# Designing a minibinder against a universal stress protein

The target is a nucleotide-binding universal stress protein of the UspA family from Taibaiella, possibly a single domain of it.

Target sequence: MKNVIIPTDFSIKSLKLIHAAVDRFGEATLNITLVHGLTPDHSISGLLMLTKRLDVSKLMTEEFNAACEVIRNKYGTTIHRLKIECYYGTSRSYMRSFLEARQTDAIILPADYEFKKAVKASTDIVPELVKAGYPVFYETLRTGGLQVAEDASLSELLHI

The site spans the target's helical and loop stretch from Pro40 to Thr51, the strand and loop residues from His80 to Thr90, and the helix from Tyr94 to Arg102. The binder has 63 residues and meets this surface with two helices.

Starting binder: PTEVRKLAYKILDEVAKALVKEAIKEIKQGRSDHDVYMEYISKYDYIAVKLEQLVEEYEDENQ

A model of the two together, with the target as the first chain:
């Protein structure tokens, strides 16, 4: 069982990193956690969020949800669990605690990543992931290149 | 959801209430809102994930 952390901006493109996780670690069964960063409210009202569970599904489009289901079906024997979670921190100690709690074995990051805010509160967690001291693997997400076109073509053929 | 998962939600609700009470006390004692927030959200996350892992192990074994 391998526990893999992958950042997401809730775009379909960000889900391509899951293919890389399967390619690298697919001999093991995978638990994949897609993580989206949100700017925390550091006030007393922000602390009251601990008494209310956030429903991450409110950040996900129907298209993103459908793409996640396609991935679960495609990799149903390799991916044991695919979770989507929010990270509400800005400190290195919280990032380390977050990754430790999840028994993280590896982090897969986009090599050519251009961060896009899903909502105004969205934050880029990639710098904190790099600094956390876990194994990091970079993968190319760039569209329009030969490498990306080859990946897209394979995925498109499997859908046809 | 399973009875174990329903119990886990109740436990997490009580944990959150206790952590908020302690966090507010520390802020009133002069600690930075930012530092207290980051410490307590991290504590909650760690407890929540570990409890979730136990529930998942139970559900996987008992299909």

All structures and binding effects here are inferred by computation, and none has been observed. Each design mutates the parent, meaning the best binder so far, and is compared with it.

## Design 1: Ala16→Arg

What does a long, charged side chain do in the first helix?

Prediction: Predicted affinity rises, and this becomes the parent. Like alanine, Arg16 rests on target Leu50 and Thr51. Its longer hydrocarbon stem may cover them better while leaving the charge in water.

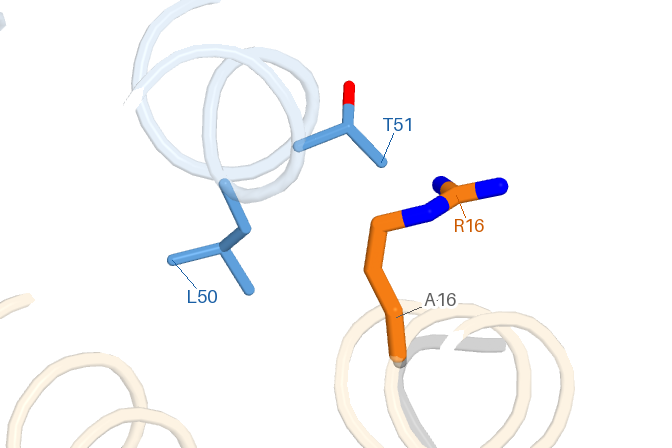
Ala16→Arg beside target Leu50 and Thr51, with the old side chain gray, the new one orange and target residues blue. Here and below, any dashes link polar atoms that lie close in one sampled model; only those that persist from model to model count as bonds in the text.

## Design 2: Tyr37→Phe + Met38→Glu

What follows when one second-helix residue loses a hydroxyl and its neighbor gains a charge?

Prediction: The calculation favors the pair, which is carried forward. Phe37 keeps target His42 and Leu47 but loses Pro40, Asp41 and Gly46. Where methionine only packed, Glu38 hydrogen-bonds to target Thr90 and Ser91. Polar anchoring on this loop could explain the gain, though neither mutation is tested alone.

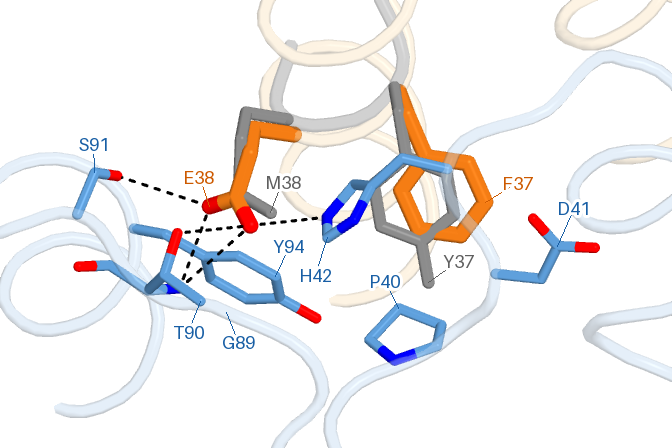
Tyr37→Phe + Met38→Glu near target His42, Thr90 and Ser91.

## Design 3: Phe37→Tyr + Tyr46→Arg

How does restoring the hydroxyl combine with replacing another second-helix ring?

Prediction: The design is far inferior by the score. Tyr37 gains a hydrogen bond to the backbone of target Tyr88, but Arg46 finds no lasting partner where tyrosine lay against target Glu100 and Ala101. The binder shifts and loses contacts with target His42, Ile44 and Leu48. Losing the ring at 46 may be what unsettles it.

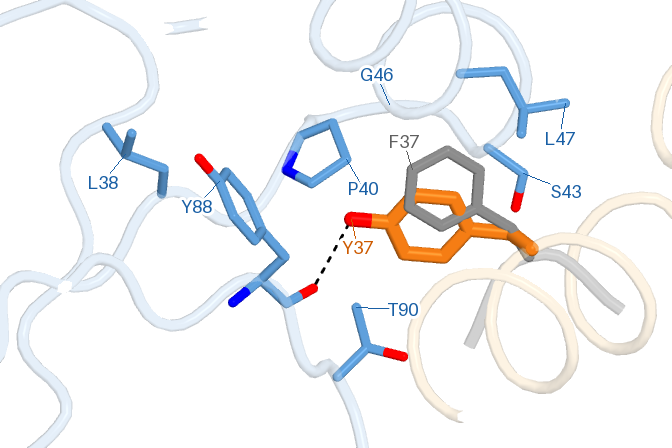
Phe37→Tyr among target Pro40, Gly46, Leu47 and Tyr88.

## Design 4: Ile27→Val + Asp45→Glu + Val49→Tyr + Glu56→Asp

What happens when side chains change size across both helices?

Prediction: The combination is strongly disfavored, and the calculation cannot place the binder reliably. In the parent, Ile27 touches target Ile44, Val49 packs against target Ala101 and Arg102, and both acids form salt bridges. Without a trustworthy structure, the loss cannot be traced.

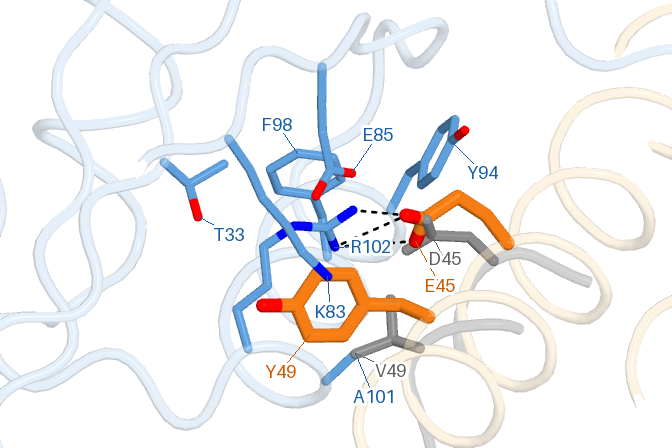
Asp45→Glu + Val49→Tyr near target Phe98, Ala101 and Arg102.

## Design 5: Ala23→Arg + Asp45→Glu

What comes of lengthening one side chain in each helix?

Prediction: Predicted affinity falls sharply. Alanine only grazed target Leu47, whereas Arg23 packs against it and hydrogen-bonds to the backbone of target His42. Glu45 keeps the salt bridge to target Arg102 and adds Phe98. However, binder Val20, Ile41 and Tyr46 each lose a contact, so the larger residues may disturb the surrounding fit.

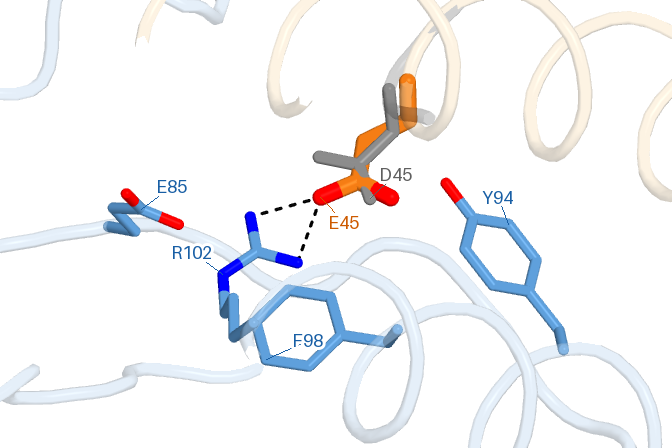
Asp45→Glu with target Glu85, Phe98 and Arg102.

## Design 6: Asp45→Glu

What does this extra methylene do by itself?

Prediction: The calculation disfavors it. Glu45 still pairs with target Arg102, reaches Phe98 and is no longer close to the like-charged Glu85. These contacts do not explain the decline, although the shorter aspartate may hold the bridge with less strain.

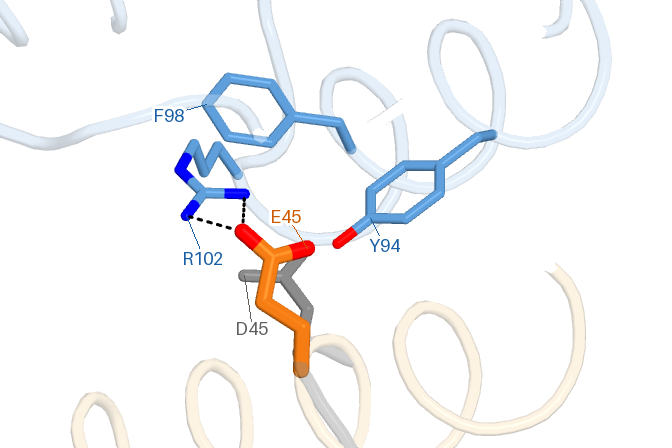
Asp45→Glu beside target Tyr94, Phe98 and Arg102.

## Design 7: Asp33→Leu + Phe37→Tyr + Glu38→Gln + Gln53→Arg

What is the effect of removing two acids from the second helix while adding a hydroxyl and a base?

Prediction: This design is superior by the score and becomes the parent. Aspartate scarcely reached target His42, while Leu33 covers His42, Ser43 and Ile44. Tyr37 regains target Pro40 and Gly46. Gln38, whose amide both donates and accepts hydrogen bonds, gives up target Ser91 but links His42, Thr90 and the Tyr88 backbone. Position 53 trades its hydrogen bond to the target Ala101 backbone for one to Asn3. Fuller coverage around target His42 plausibly helps, but the credit belongs to the set.

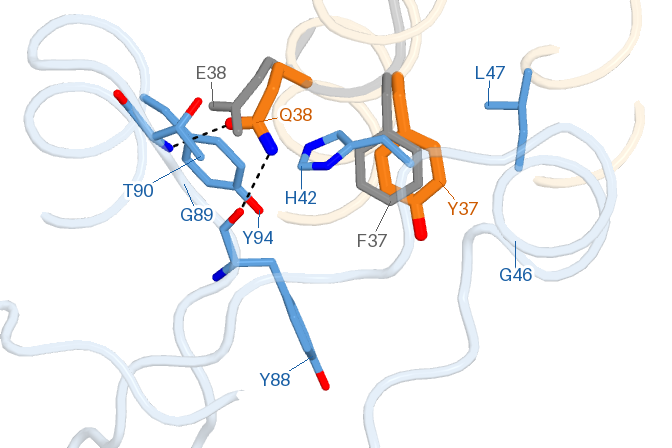
Phe37→Tyr + Glu38→Gln among target His42, Leu47, Tyr88 and Thr90.

## Design 8: Tyr40→Phe

Does this second-helix hydroxyl matter?

Prediction: Predicted affinity is essentially unchanged, and the parent stays. Tyr40 only brushes target Leu50, and Phe40 has no consistent contact, which suggests a peripheral position.

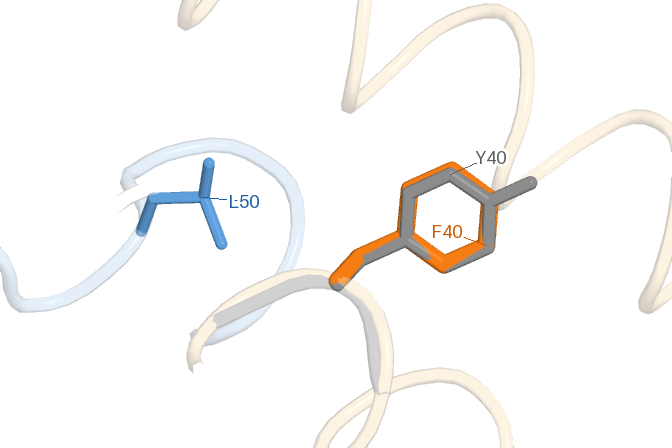
Tyr40→Phe near target Leu50.

## Design 9: Val20→Ala + Ile24→Thr + Leu33→Phe + Tyr44→Glu

What if one hydrophobic side chain grows while three others shrink or turn polar?

Prediction: The set is disfavored by the calculation. Phe33 adds target Leu47, which position 24 hardly reaches before or after. Ala20 loses target Leu48, and Glu44 gives up most of tyrosine's contact with target Leu50 and Thr51. Thinner cover over these leucines is a likely cost.

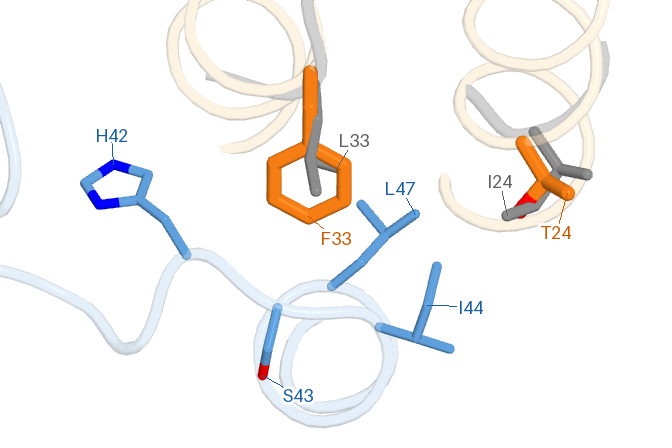
Ile24→Thr + Leu33→Phe near target His42, Ile44 and Leu47.

## Design 10: His34→Asn + Ser42→Asn

Can asparagine stand in for two polar residues of the second helix?

Prediction: Predicted affinity falls. Asn34 still touches target His42 but loses the hydrogen bond to Thr90. Asn42 still touches target Tyr94 but loses the bond to Ser97. Binder Ile41 also leaves target Tyr94, perhaps because asparagine needs more room than serine.

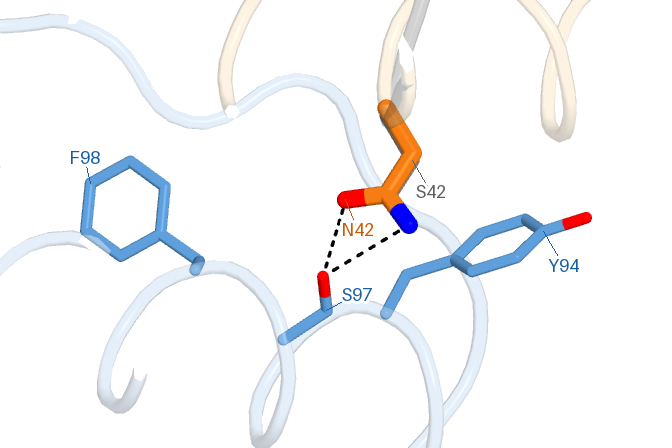
Ser42→Asn beside target Tyr94, Ser97 and Phe98.

## Design 11: His34→Lys + Arg53→Val

How do lysine and valine fare at these hydrogen-bonding positions?

Prediction: The design is about level with the parent by the score and is not kept. Lys34 stays against target His42 without bonding to Thr90, and Val53 loses target Asn3. Both bonds appear dispensable, which points tentatively to Asn42 as the cost in design 10.

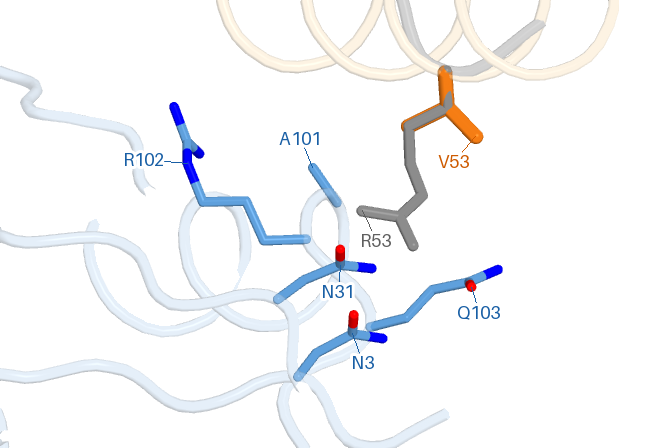
Arg53→Val near target Asn3, Ala101 and Gln103.

## Design 12: Gln38→Lys

What happens when an amine replaces this amide?

Prediction: Predicted affinity drops steeply. The hydrogen bonds to target His42, Tyr88 and Thr90 vanish, leaving only a glancing touch on Thr90. Lysine can donate hydrogen bonds but cannot accept them, and this loop seems to want an acceptor, which both glutamine and glutamate supply.

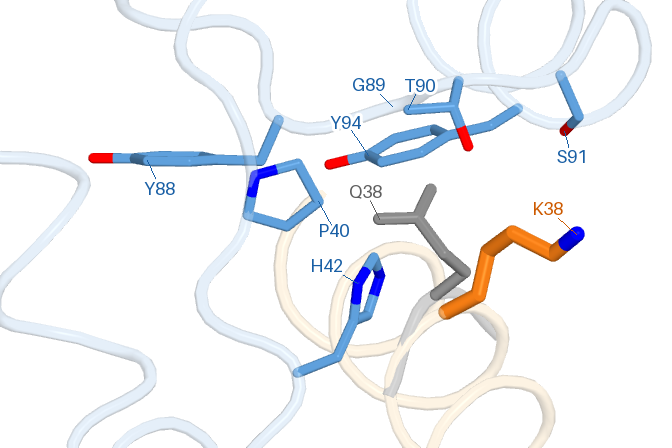
Gln38→Lys facing target His42, Tyr88 and Thr90.

## Design 13: Ser42→Gly + Asp45→Glu + Glu56→Leu + Asp60→Ser

How does the binder respond to changes along the later part of its second helix?

Prediction: The result is far inferior by the score. Gly42 loses target Ser97 and most contact with Tyr94, while Glu45 keeps its bridge to target Arg102. Leu56 and Ser60 abandon the salt bridges to target Arg81 and Lys83 and the hydrogen bond to His80. Lost charge pairing probably contributes, and glycine may also weaken the helix.

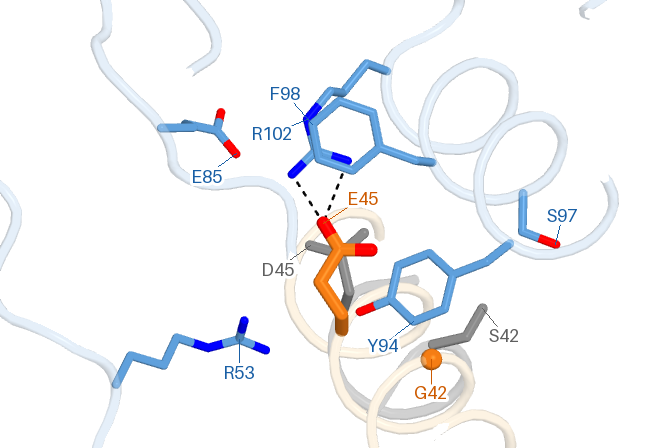
Ser42→Gly + Asp45→Glu near target Tyr94, Ser97 and Arg102.

## Design 14: Ser42→Asn + Arg53→Val + Glu56→Asp + Asp60→Glu

What if the two acids swap lengths alongside two earlier substitutions?

Prediction: The calculation disfavors this combination. Both acids keep their partners among target His80, Arg81 and Lys83, and this time Asn42 keeps target Ser97. Val53 loses target Asn3, a loss tolerated in design 11. The contacts offer no clear explanation.

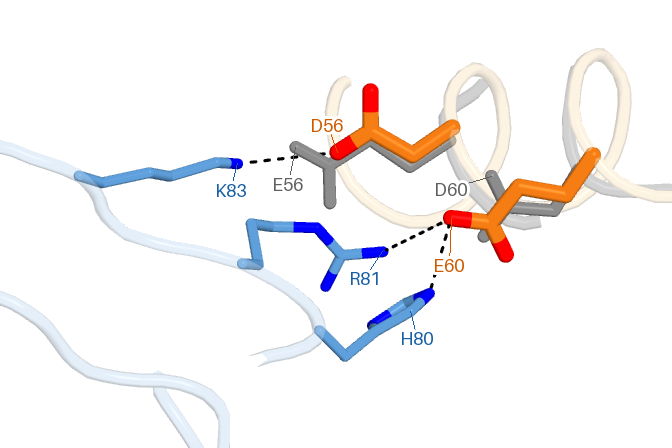
Glu56→Asp + Asp60→Glu opposite target His80, Arg81 and Lys83.

## Design 15: Glu56→Ala

What does trimming this one acid do?

Prediction: Predicted affinity falls. Alanine can neither pack against target Arg81 nor form glutamate's salt bridges to Arg81 and Lys83. Several contacts further along the helix also change. This single mutation suggests that the basic patch needs a negative partner here.

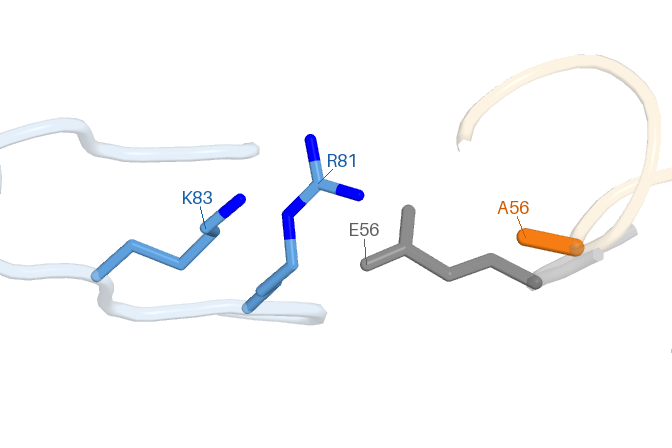
Glu56→Ala opposite target Arg81 and Lys83.

## Design 16: Gln38→Glu + Glu56→Leu

What results from adding a negative charge at 38 and removing one at 56?

Prediction: The pair is heavily disfavored by the calculation. Glu38 loses target Tyr88 but hydrogen-bonds to His42, Thr90 and Ser91. Leu56 touches target Arg81 without either salt bridge. Design 15 makes those missing bridges a likely cause, though Glu38 may share the cost.

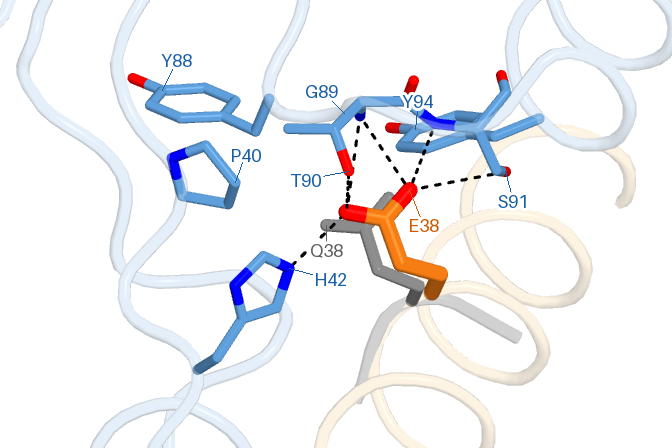
Gln38→Glu among target His42, Thr90 and Ser91.

## Design 17: Tyr37→Trp

What does a larger ring do at this position?

Prediction: Predicted affinity holds roughly steady, so the parent remains. Trp37 keeps target Pro40, His42, Gly46 and Leu47, adds Tyr88 and hydrogen-bonds to the Asp41 backbone. There seems to be room for it, but extra contacts need not improve a design.

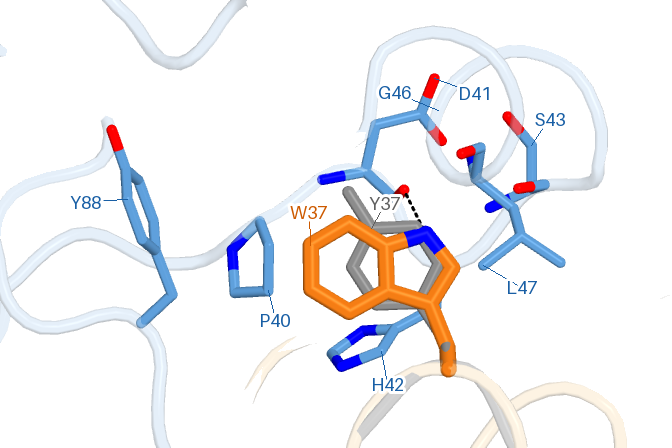
Tyr37→Trp among target Pro40, Asp41, His42 and Tyr88.

## Design 18: Asp45→Tyr

How does aromatic packing compare with a charge pair?

Prediction: Tyrosine is much inferior by the score. It packs against target Tyr88 and Tyr94 and removes the like-charge pairing with Glu85, but forfeits the salt bridge to Arg102. That bridge apparently matters more than the new packing.

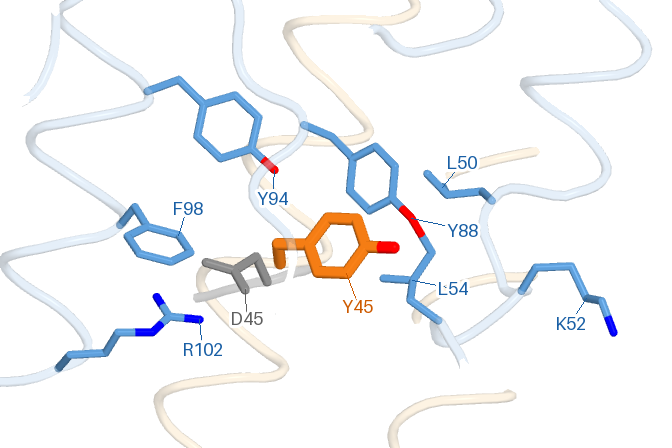
Asp45→Tyr near target Tyr88, Tyr94 and Arg102.

## What this target wants from a binder

Design 7 is the best overall, with a confidently modelled interface and predicted affinity far above the start. Its net mutations are Ala16→Arg + Asp33→Leu + Met38→Gln + Gln53→Arg.

Final binder: PTEVRKLAYKILDEVRKALVKEAIKEIKQGRSLHDVYQEYISKYDYIAVKLERLVEEYEDENQ

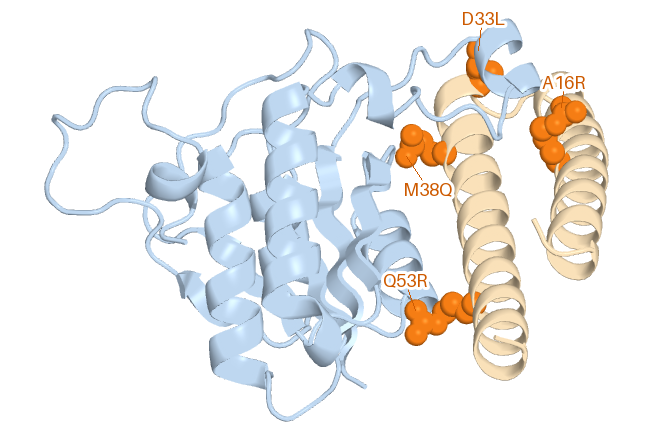
The final complex, with the target pale blue, the binder pale orange and side chains that differ from the start as orange spheres.

The predictions favor a hydrophobic face against the target's Pro40–Thr51 stretch, supplied by binder Val20, Leu33, Ile41, Tyr44 and the stem of Arg16, with an aromatic ring at 37. Beside it they favor a hydrogen-bond acceptor at 38, glutamine in the best design, for the loop around target Thr90.

Further along, they favor a short acid, Asp45, opposite target Arg102, and Glu56 opposite target Arg81 and Lys83. Binder Ser42, Tyr46, Val49 and Asp60 look worth keeping, although they change only in combinations. Positions 34, 40 and 53 appear more forgiving.

The calculations argue against lysine at 38, a longer acid or a ring at 45, and an uncharged residue at 56.